The starting design was a 63-residue minibinder against a CYTH domain-containing protein from Pancrustacea.

Target sequence: MKNVEIKAKVDNIDHVEEKAKKLSDTPLVVIDQHDIFFHVPSNQAACGGRLKLRQFKDGTGELIYYERPDVTGPKTSTYSMVKLDEERRRNLRVVLTQSNGVLGTIEKTRNLYMVGQTRIHIDRVLGLGNFLELEVVLNDGDDPKIGEEIAKNLMKDLGISENSLLSGAYMDMVLRN

Starting binder sequence: MRRRIFRFRFRGDEYEKVYEGDEPSFTFFLDKDENLFVWVIYPDGAIVHVFDKKGKLYTFRFN

Co-folded model of the target and the binder:
């Protein structure tokens, strides 16, 4: 799967969320996420590879591997995801802790809105602050430039300046501090 | 660049992983029966962890 993504630090997240609500095709969905990040082989890490186990309140989870370039502005990421029932999630956490080792954790509350093929994430991240993330989901064979244009137009509609854009994942921010 | 082939049997089916290169690798996928395969490939070997549909774990190690 491929997405075009942007991430921004937001001082007035409520203001941005009000705009997101007006744009949204869907009702608000609130998702609490407890993400455990694991080490990956150094060559995959050098390509921007990240491995996380996302844990949800109902005990289910997602195993996610993605590669994202370390640039600001709209960027194309590729990812693999497997949904997990509670049993697989628990066992996989143990296995990955032993085989890969834990890099760190991120806890957040995500308010999800949808505009066409774009997921708008209003993230309140424990210990880090408030963020906006746009994920434009690309169809197979789509030119990433289409997704970049969609993302840039939504940034304008949400009032997000290029000066607020971030290049790294939340885990990178944790590790720098 | 080396080509390595890892073969094993799981529940009567034969599985094969072909990996080209000397670098370590981490990958995963679901098969048609919803078995989750987690491959950890090292310079000198590999491990595959197989989680069946019920979450039961089977581990195969390669030298």
């Amino acid at each position: 799967m491929k997405n075009v993504e942007i991430k921004a630090k937001v001082d007035n997240i409520d203001h941005v969320e009000e705009k997101a609500k007006k744009l949204s095709d869907t009702p608000l969905v609130v998702i609490d996420q407890h993400d455990i990040f694991f080490h990956v082989p150094s060559n995959q890490a050098a390509c921007g590879g990240r491995l996380k186990l996302r844990q949800f309140k109902d005990g289910t989870g997602e195993l996610i591997y993605y590669e994202r370039p370390d640039v600001t502005g709209p960027k194309t990421s590729t990812y693999s995801m497997v949904k997990l029932d509670e049993e697989r999630r628990r066992n996989l956490r143990v296995v990955l802790t032993q085989s890969n080792g834990v890099l760190g954790t991120i806890e957040k509350t995500r308010n999800l809105y949808m505009v066409g093929q774009t997921r708008i994430h209003i993230d309140r991240v424990l210990g880090l602050g408030n963020f906006l993330e746009l994920e434009v989901v690309l169809n197979d064979g789509d030119d990433p430039k289409i997704g970049e244009e969609i993302a840039k137009n939504l940034m304008k509609d949400l009032g997000i300046s290029e000066n607020s854009l971030l290049s790294g994942a939340y885990m990178d921010m944790v590790l720098r501090n | 660049m080396r080509r390595r082939i890892f073969r094993f049997r799981f529940r009567g089916d034969e599985y094969e992983k072909v990996y080209e290169g000397d670098e370590p690798s981490f990958t995963f996928f679901l098969d048609k029966d919803e078995n989750l395969f987690v491959w950890v490939i090292y310079p000198d070997g590999a491990i595959v962890h197989v989680f069946d549909k019920k979450g039961k774990l089977y581990t195969f190690r390669f030298n």

All structures here were modeled, not measured, so every effect on binding is a prediction.

The binder met the target mainly through its strands. On its third strand, Phe26 nestled among target Pro41, Leu51, Leu96 and Asn100 and made a backbone hydrogen bond to Gln44. Binder Phe28 lay across the target's sheet at Leu63 to Tyr65 and Ser80 to Val82, with binder Leu30 and Leu36 also touching Val82.

Binder His49 and Phe51 faced a target helix carrying Arg88, Asn91, Leu92 and Val95, where the backbones of binder Glu34 and Gly55 added hydrogen bonds. In a binder loop, Glu23 and Pro24 sat beside target Pro41 and Asn43.

## Design 1: V40N

As I read it, V40N was a large predicted gain for binding over the starting design. Val40, on the binder's fourth strand, had no stable contact, whereas Asn40 just reached target Ser99 and Asn100. Elsewhere, binder Arg7 engaged target Asn43 and Gln44, and binder Phe28 met target Leu51. The slightly longer side chain may have helped the whole sheet settle, since its own contacts seemed too light to explain the gain. This design became the parent.

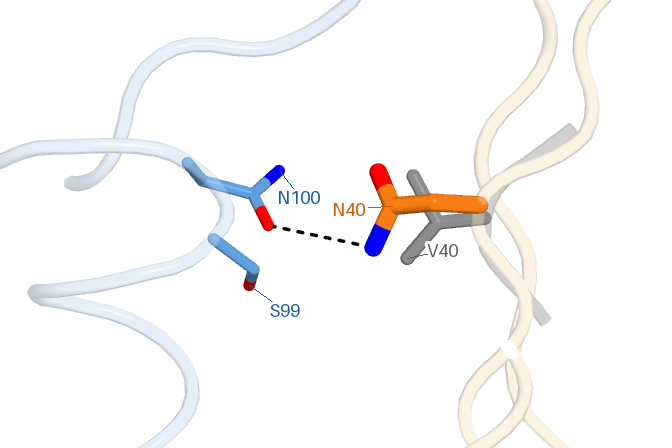
V40N beside target Ser99 and Asn100, with the old side chain in gray, the new one in orange and target residues in blue. Dashes in these pictures mark polar contacts in a single prediction; the text counts only contacts that most of the models share.

## Design 2: R7L

The predicted binding outcome for R7L, compared with the parent, was a large loss. Arg7, on the binder's first strand, had hydrogen-bonded to target Asn43, rested against Gln44 and formed a salt bridge with Glu67. With leucine, the binder could not be placed reliably. A shorter, nonpolar side chain was probably a poor match for this polar patch.

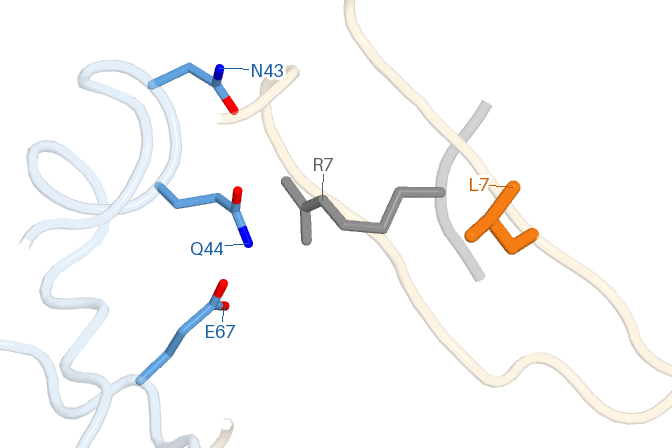
R7L laid onto the parent's pose, with target Asn43, Gln44 and Glu67.

## Design 3: R7W

R7W was a large loss for modeled binding. Tryptophan kept none of arginine's contacts and found no lasting ones of its own, while binder Phe28 lost touch with target Leu51. Bulk apparently could not stand in for a flexible, charged side chain, and the parent kept Arg7.

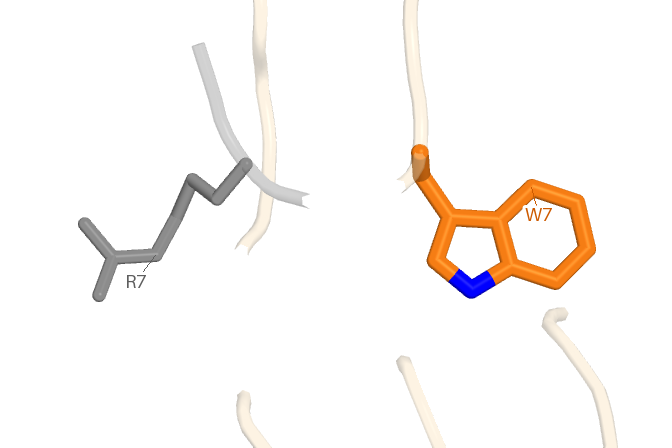
R7W with the parent laid onto the new pose and no target residue near enough to draw.

## Design 4: F26Q

The binder with F26Q was expected to bind far less avidly than the parent. Phe26 had filled the largely nonpolar site formed by target Pro41, Leu51, Leu96 and Asn100, and the glutamine design had no dependable bound arrangement. Burying an amide there would likely cost hydration without replacing the ring's packing.

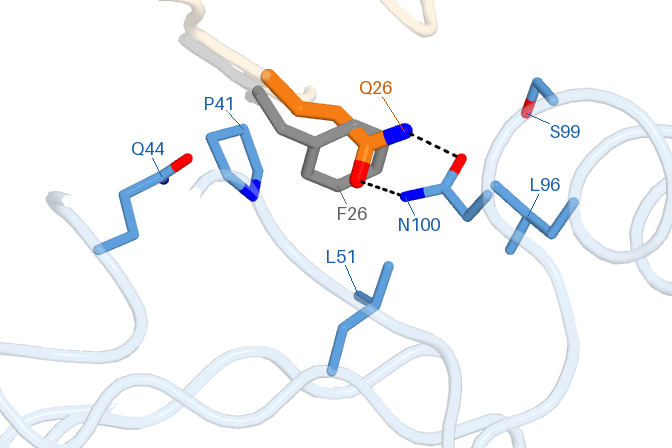
F26Q among target Pro41, Gln44, Leu51, Leu96, Ser99 and Asn100.

## Design 5: F26Y

With the parent as the baseline, F26Y sharply lowered predicted affinity. Tyrosine added only a hydroxyl to the ring that had lain against target Leu51 and Leu96, yet the binder's placement became uncertain. The site may have lacked either room or a hydrogen-bond partner for that group.

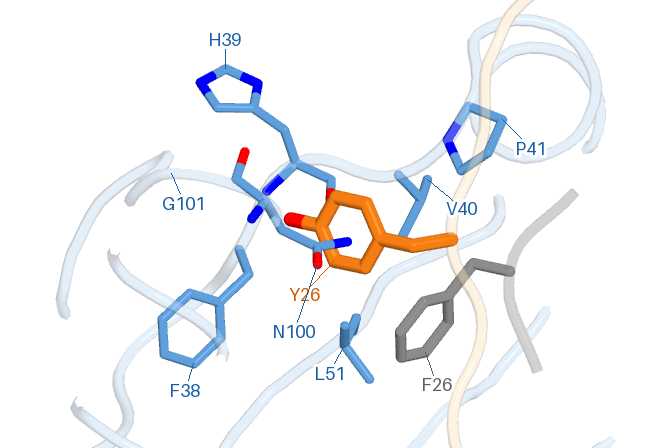
F26Y laid onto the parent's pose, with target residues including Phe38, Pro41, Leu51 and Asn100.

## Design 6: F51L

If F51L were made, the models suggested, binding would probably be improved over the parent. On the binder's fifth strand, Phe51 had touched target Arg88, Asn91, Leu92 and Val95. Leucine kept only Leu92, while binder Leu57 picked up Val95. Binder Arg7 also let go of target Asn43 and Gln44, and binder Phe28 of target Leu51.

The smaller side chain may have fitted the helix more comfortably, though the contacts alone did not explain the gain. F51L joined V40N in the parent.

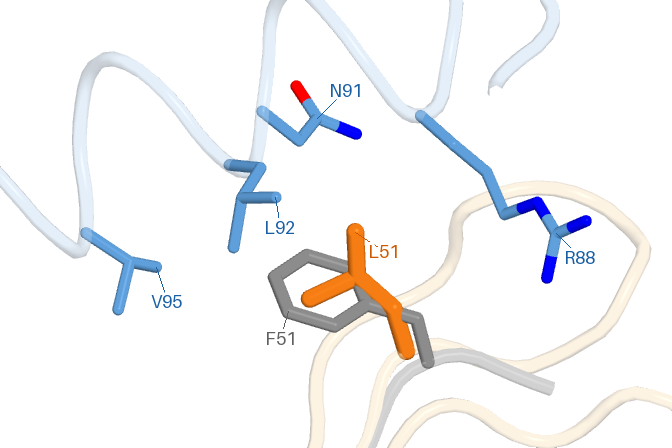
F51L against target Arg88, Asn91, Leu92 and Val95.

## Design 7: F28I

To my eye, F28I was a large loss for predicted binding. The binder's Phe28 had spanned target Leu63, Ile64, Tyr65, Ser80 and Val82, and no trustworthy complex emerged with isoleucine. Hydrophobicity alone seemed insufficient, perhaps because a compact, branched side chain could not cover this sheet as a flat ring did.

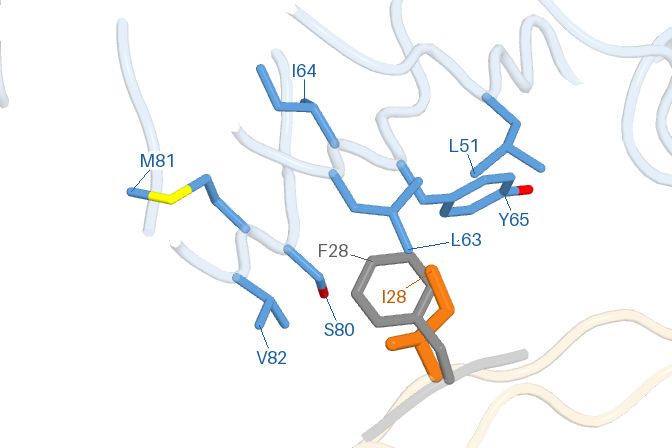
F28I with target Leu51, Leu63 to Tyr65 and Ser80 to Val82.

## Design 8: F26H

Against the parent, the computed binding outcome for F26H was a large loss. Histidine offered a smaller, more polar ring where phenylalanine had met target Pro41, Leu51 and Leu96, and the binder found no convincing position. Its ring nitrogens probably suited those nonpolar neighbors poorly.

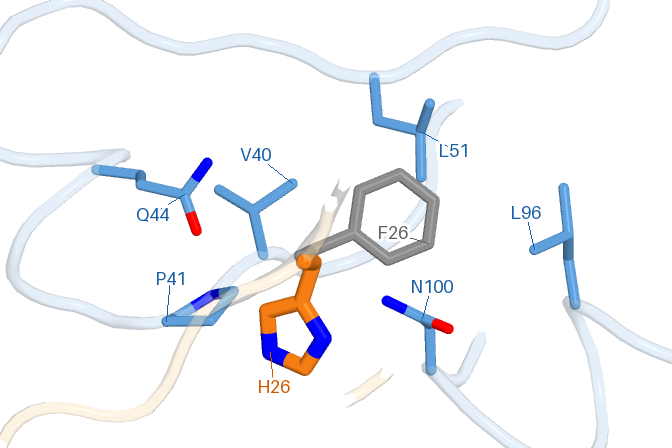
F26H laid onto the parent's pose, with target Val40, Pro41, Gln44, Leu51, Leu96 and Asn100.

## Design 9: L57V

L57V was a predicted gain for binding. On the binder's sixth strand, valine preserved leucine's contact with target Val95, and binder Leu51 now also reached target Asn91. Trimming this side chain may have let the neighboring strands sit more snugly on the helix. The parent now carried V40N, F51L and L57V.

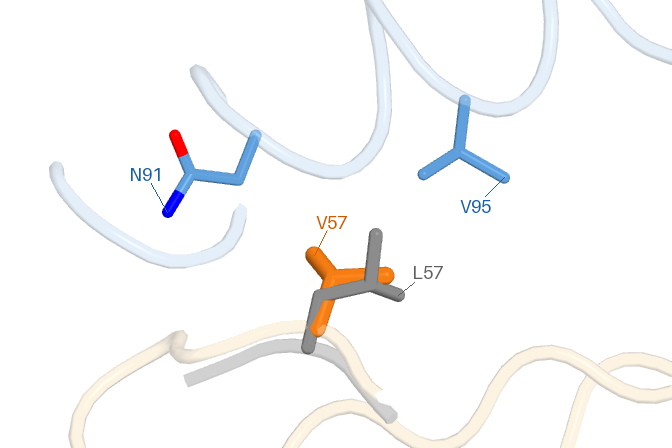
L57V beside target Asn91 and Val95.

## Design 10: L30Y

The binder with L30Y was predicted to bind about as avidly as the parent. Tyrosine retained leucine's contact with target Val82, reached Arg88 and hydrogen-bonded to the backbone of Lys83. Other packing shifted too, with binder Phe28 gaining target Met81 and binder Glu23 losing target Asn43. The added contacts brought no evident net benefit, and Leu30 stayed.

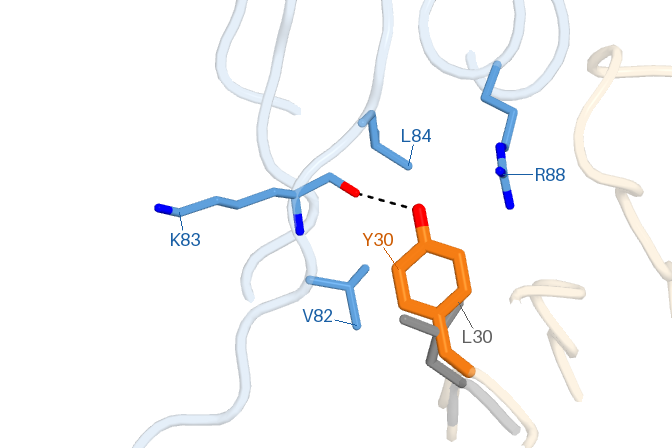
L30Y with target Val82, Lys83, Leu84 and Arg88.

## Design 11: S25Y

Relative to the parent, S25Y kept predicted affinity near baseline. Ser25, on the binder's third strand, had only grazed target Pro41 and Gln44, while tyrosine leaned against Gln44. Covering a polar side chain presumably offered little reward, and the substitution was not kept.

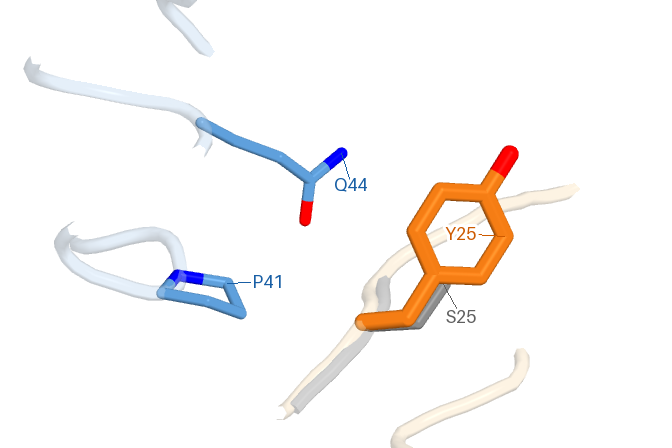
S25Y beside target Pro41 and Gln44.

## Design 12: E34K

If E34K were made, binding would probably be untouched, according to the models. Both glutamate and lysine hydrogen-bonded to target Arg88 through the binder's backbone, which likely explained why reversing the side chain's charge mattered so little. The parent retained Glu34.

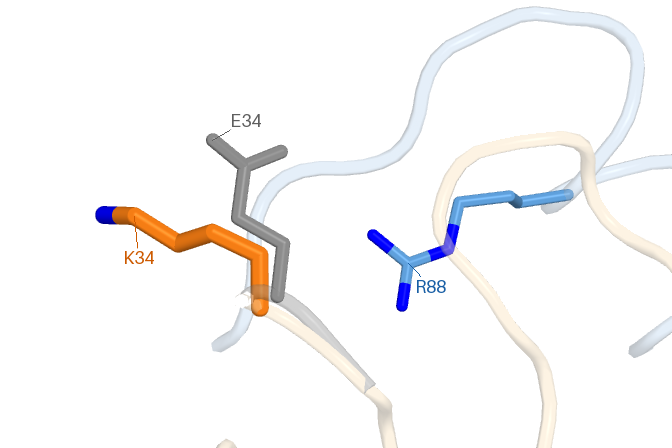
E34K beside target Arg88.

## Design 13: K32D

The way I saw it, K32D was a non-event for predicted binding. Neither lysine nor aspartate made a persistent contact from this binder loop, so the charge was probably too remote to count. The parent was unchanged.

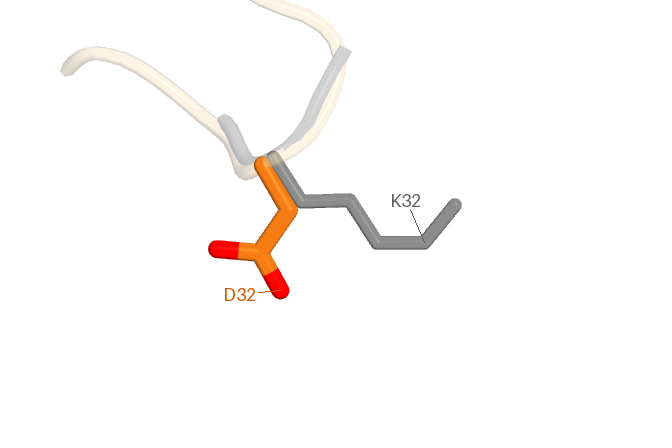
K32D, with no target residue close enough to draw.

## Design 14: N40L

The modeled binding outcome for N40L, set against the parent, was a wash. Binder Asn40 had by now formed a hydrogen bond to target Asn100, which leucine traded for packing against Pro41 and Ser99. Among other shifts, binder His49 gained a hydrogen bond to target Ser99, and binder Phe26 lost contact with target Asn100.

Asn40 was kept, but its hydrogen bond appeared replaceable. Asparagine and leucine both extend farther than the original valine, so reach may have mattered more than polarity.

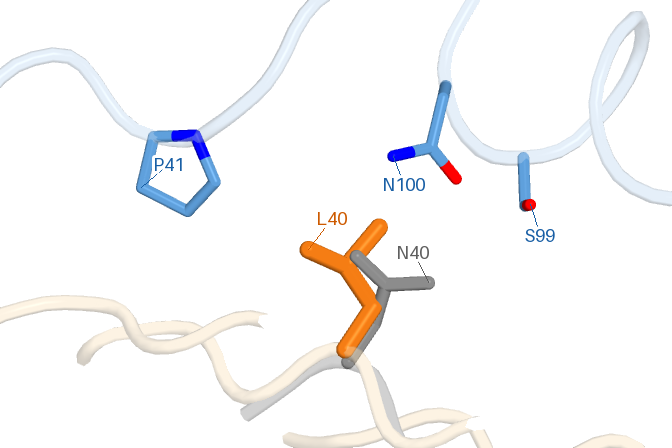
N40L with target Pro41, Ser99 and Asn100.

## Design 15: L30K

L30K was binding-neutral in the prediction and was not carried forward. Lysine still lay against target Val82 and added a hydrogen bond to the backbone of Lys83, but brought a positive charge close to Arg88. Binder Glu23 also slipped off target Asn43. These effects may have canceled, or each may have been small.

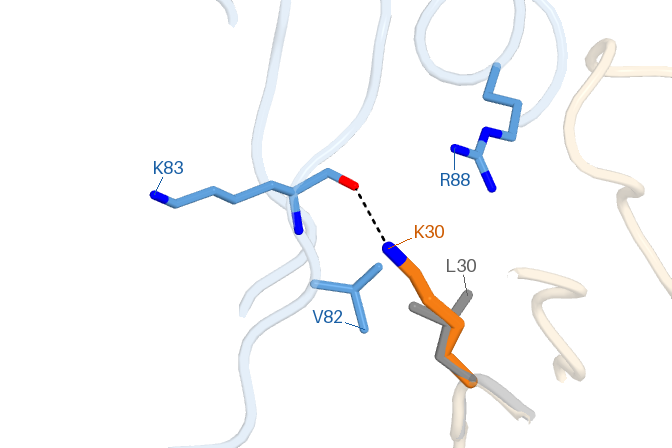
L30K with target Val82, Lys83 and Arg88.

## Design 16: L30E

The binder with L30E was expected to bind about as avidly as the parent, which kept Leu30. Glutamate held the contact with target Val82 and formed a salt bridge with Arg88. Since lysine had fared similarly, charge seemed to count for little here, possibly because water screened it.

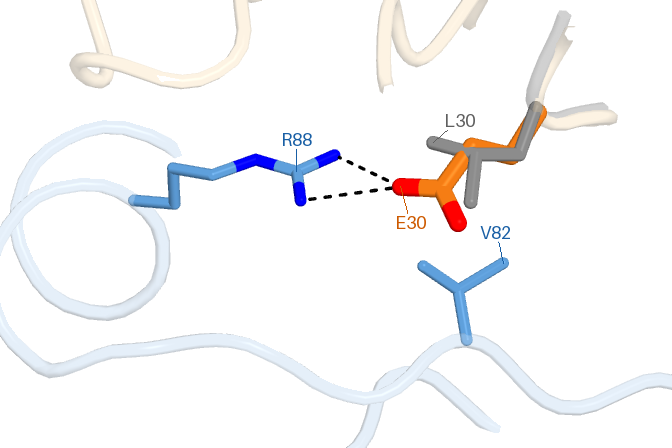
L30E beside target Val82 and Arg88.

## Design 17: F26S

Taking the parent as the baseline, F26S greatly lowered computed affinity. Serine kept the backbone hydrogen bond to target Gln44 and added a hydrogen bond to Asn100, while binder Phe28 regained target Leu51. However, all of the Phe26 ring's packing against target Pro41, Leu51, Leu96 and Asn100 vanished. A polar contact apparently could not compensate for leaving that site unfilled.

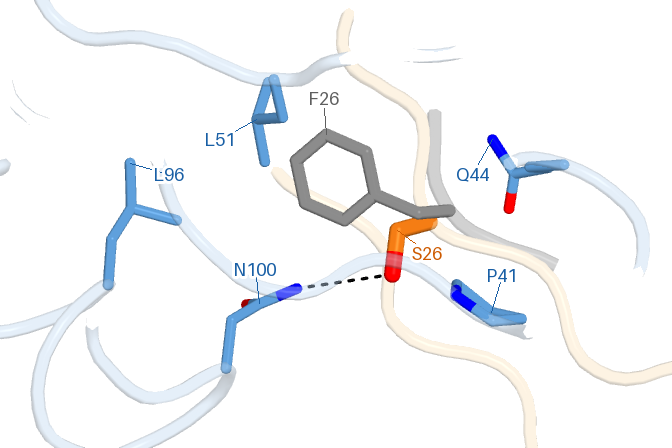
F26S among target Pro41, Gln44, Leu51, Leu96 and Asn100.

## Design 18: K54R

Were K54R made, binding would be expected to stay much as in the parent. From a binder loop, lysine had brushed target Glu87, and arginine brushed both Glu87 and Arg88. Keeping the same charge at so marginal a contact probably changed little, and the substitution was not adopted.

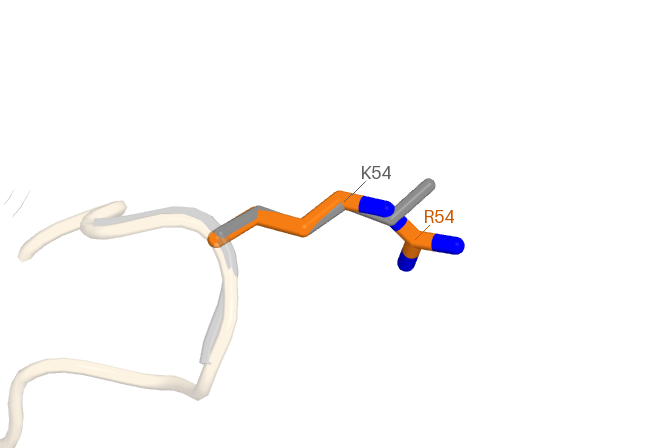
K54R, shown without target residues because none was close enough to draw.

## The resulting interface

The best design overall was Design 9, which carried V40N, F51L and L57V and was predicted to bind far better than the starting design.

Its sequence: MRRRIFRFRFRGDEYEKVYEGDEPSFTFFLDKDENLFVWNIYPDGAIVHVLDKKGKVYTFRFN

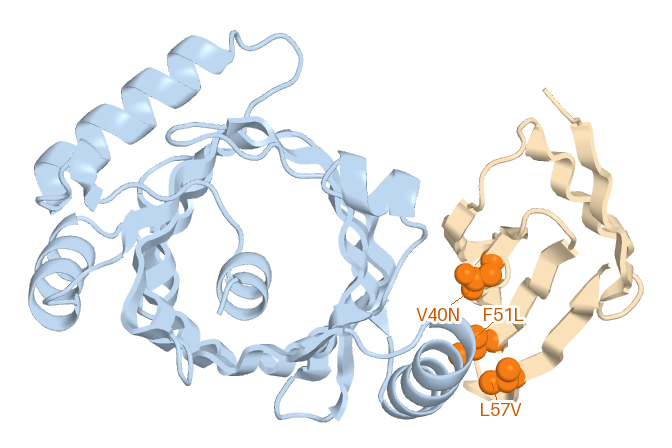
The whole complex, with the target in pale blue, the binder in pale orange and the V40N, F51L and L57V side chains as orange spheres.

The predictions favored an interface anchored by two binder phenylalanines, Phe26 among target Pro41, Leu51, Leu96 and Asn100, and Phe28 across target Leu63, Tyr65, Ser80 and Val82. They argued strongly against glutamine, histidine, serine and even tyrosine at position 26, and against isoleucine, the only alternative tried, at 28. They also preferred arginine to leucine or tryptophan at binder position 7, although that comparison preceded F51L and Arg7 was not among the best design's contacts.

Along the target helix at Asn91, Leu92 and Val95, the models favored modest aliphatic side chains, with leucine over phenylalanine at binder position 51 and valine over leucine at 57. Binder position 40 did best with a side chain that reached target Ser99 or Asn100, whether asparagine or leucine. Position 30 tolerated every residue tried, each of which touched target Val82. Extra polar contacts there, like the substitutions at binder positions 25, 32, 34 and 54, offered no predicted advantage.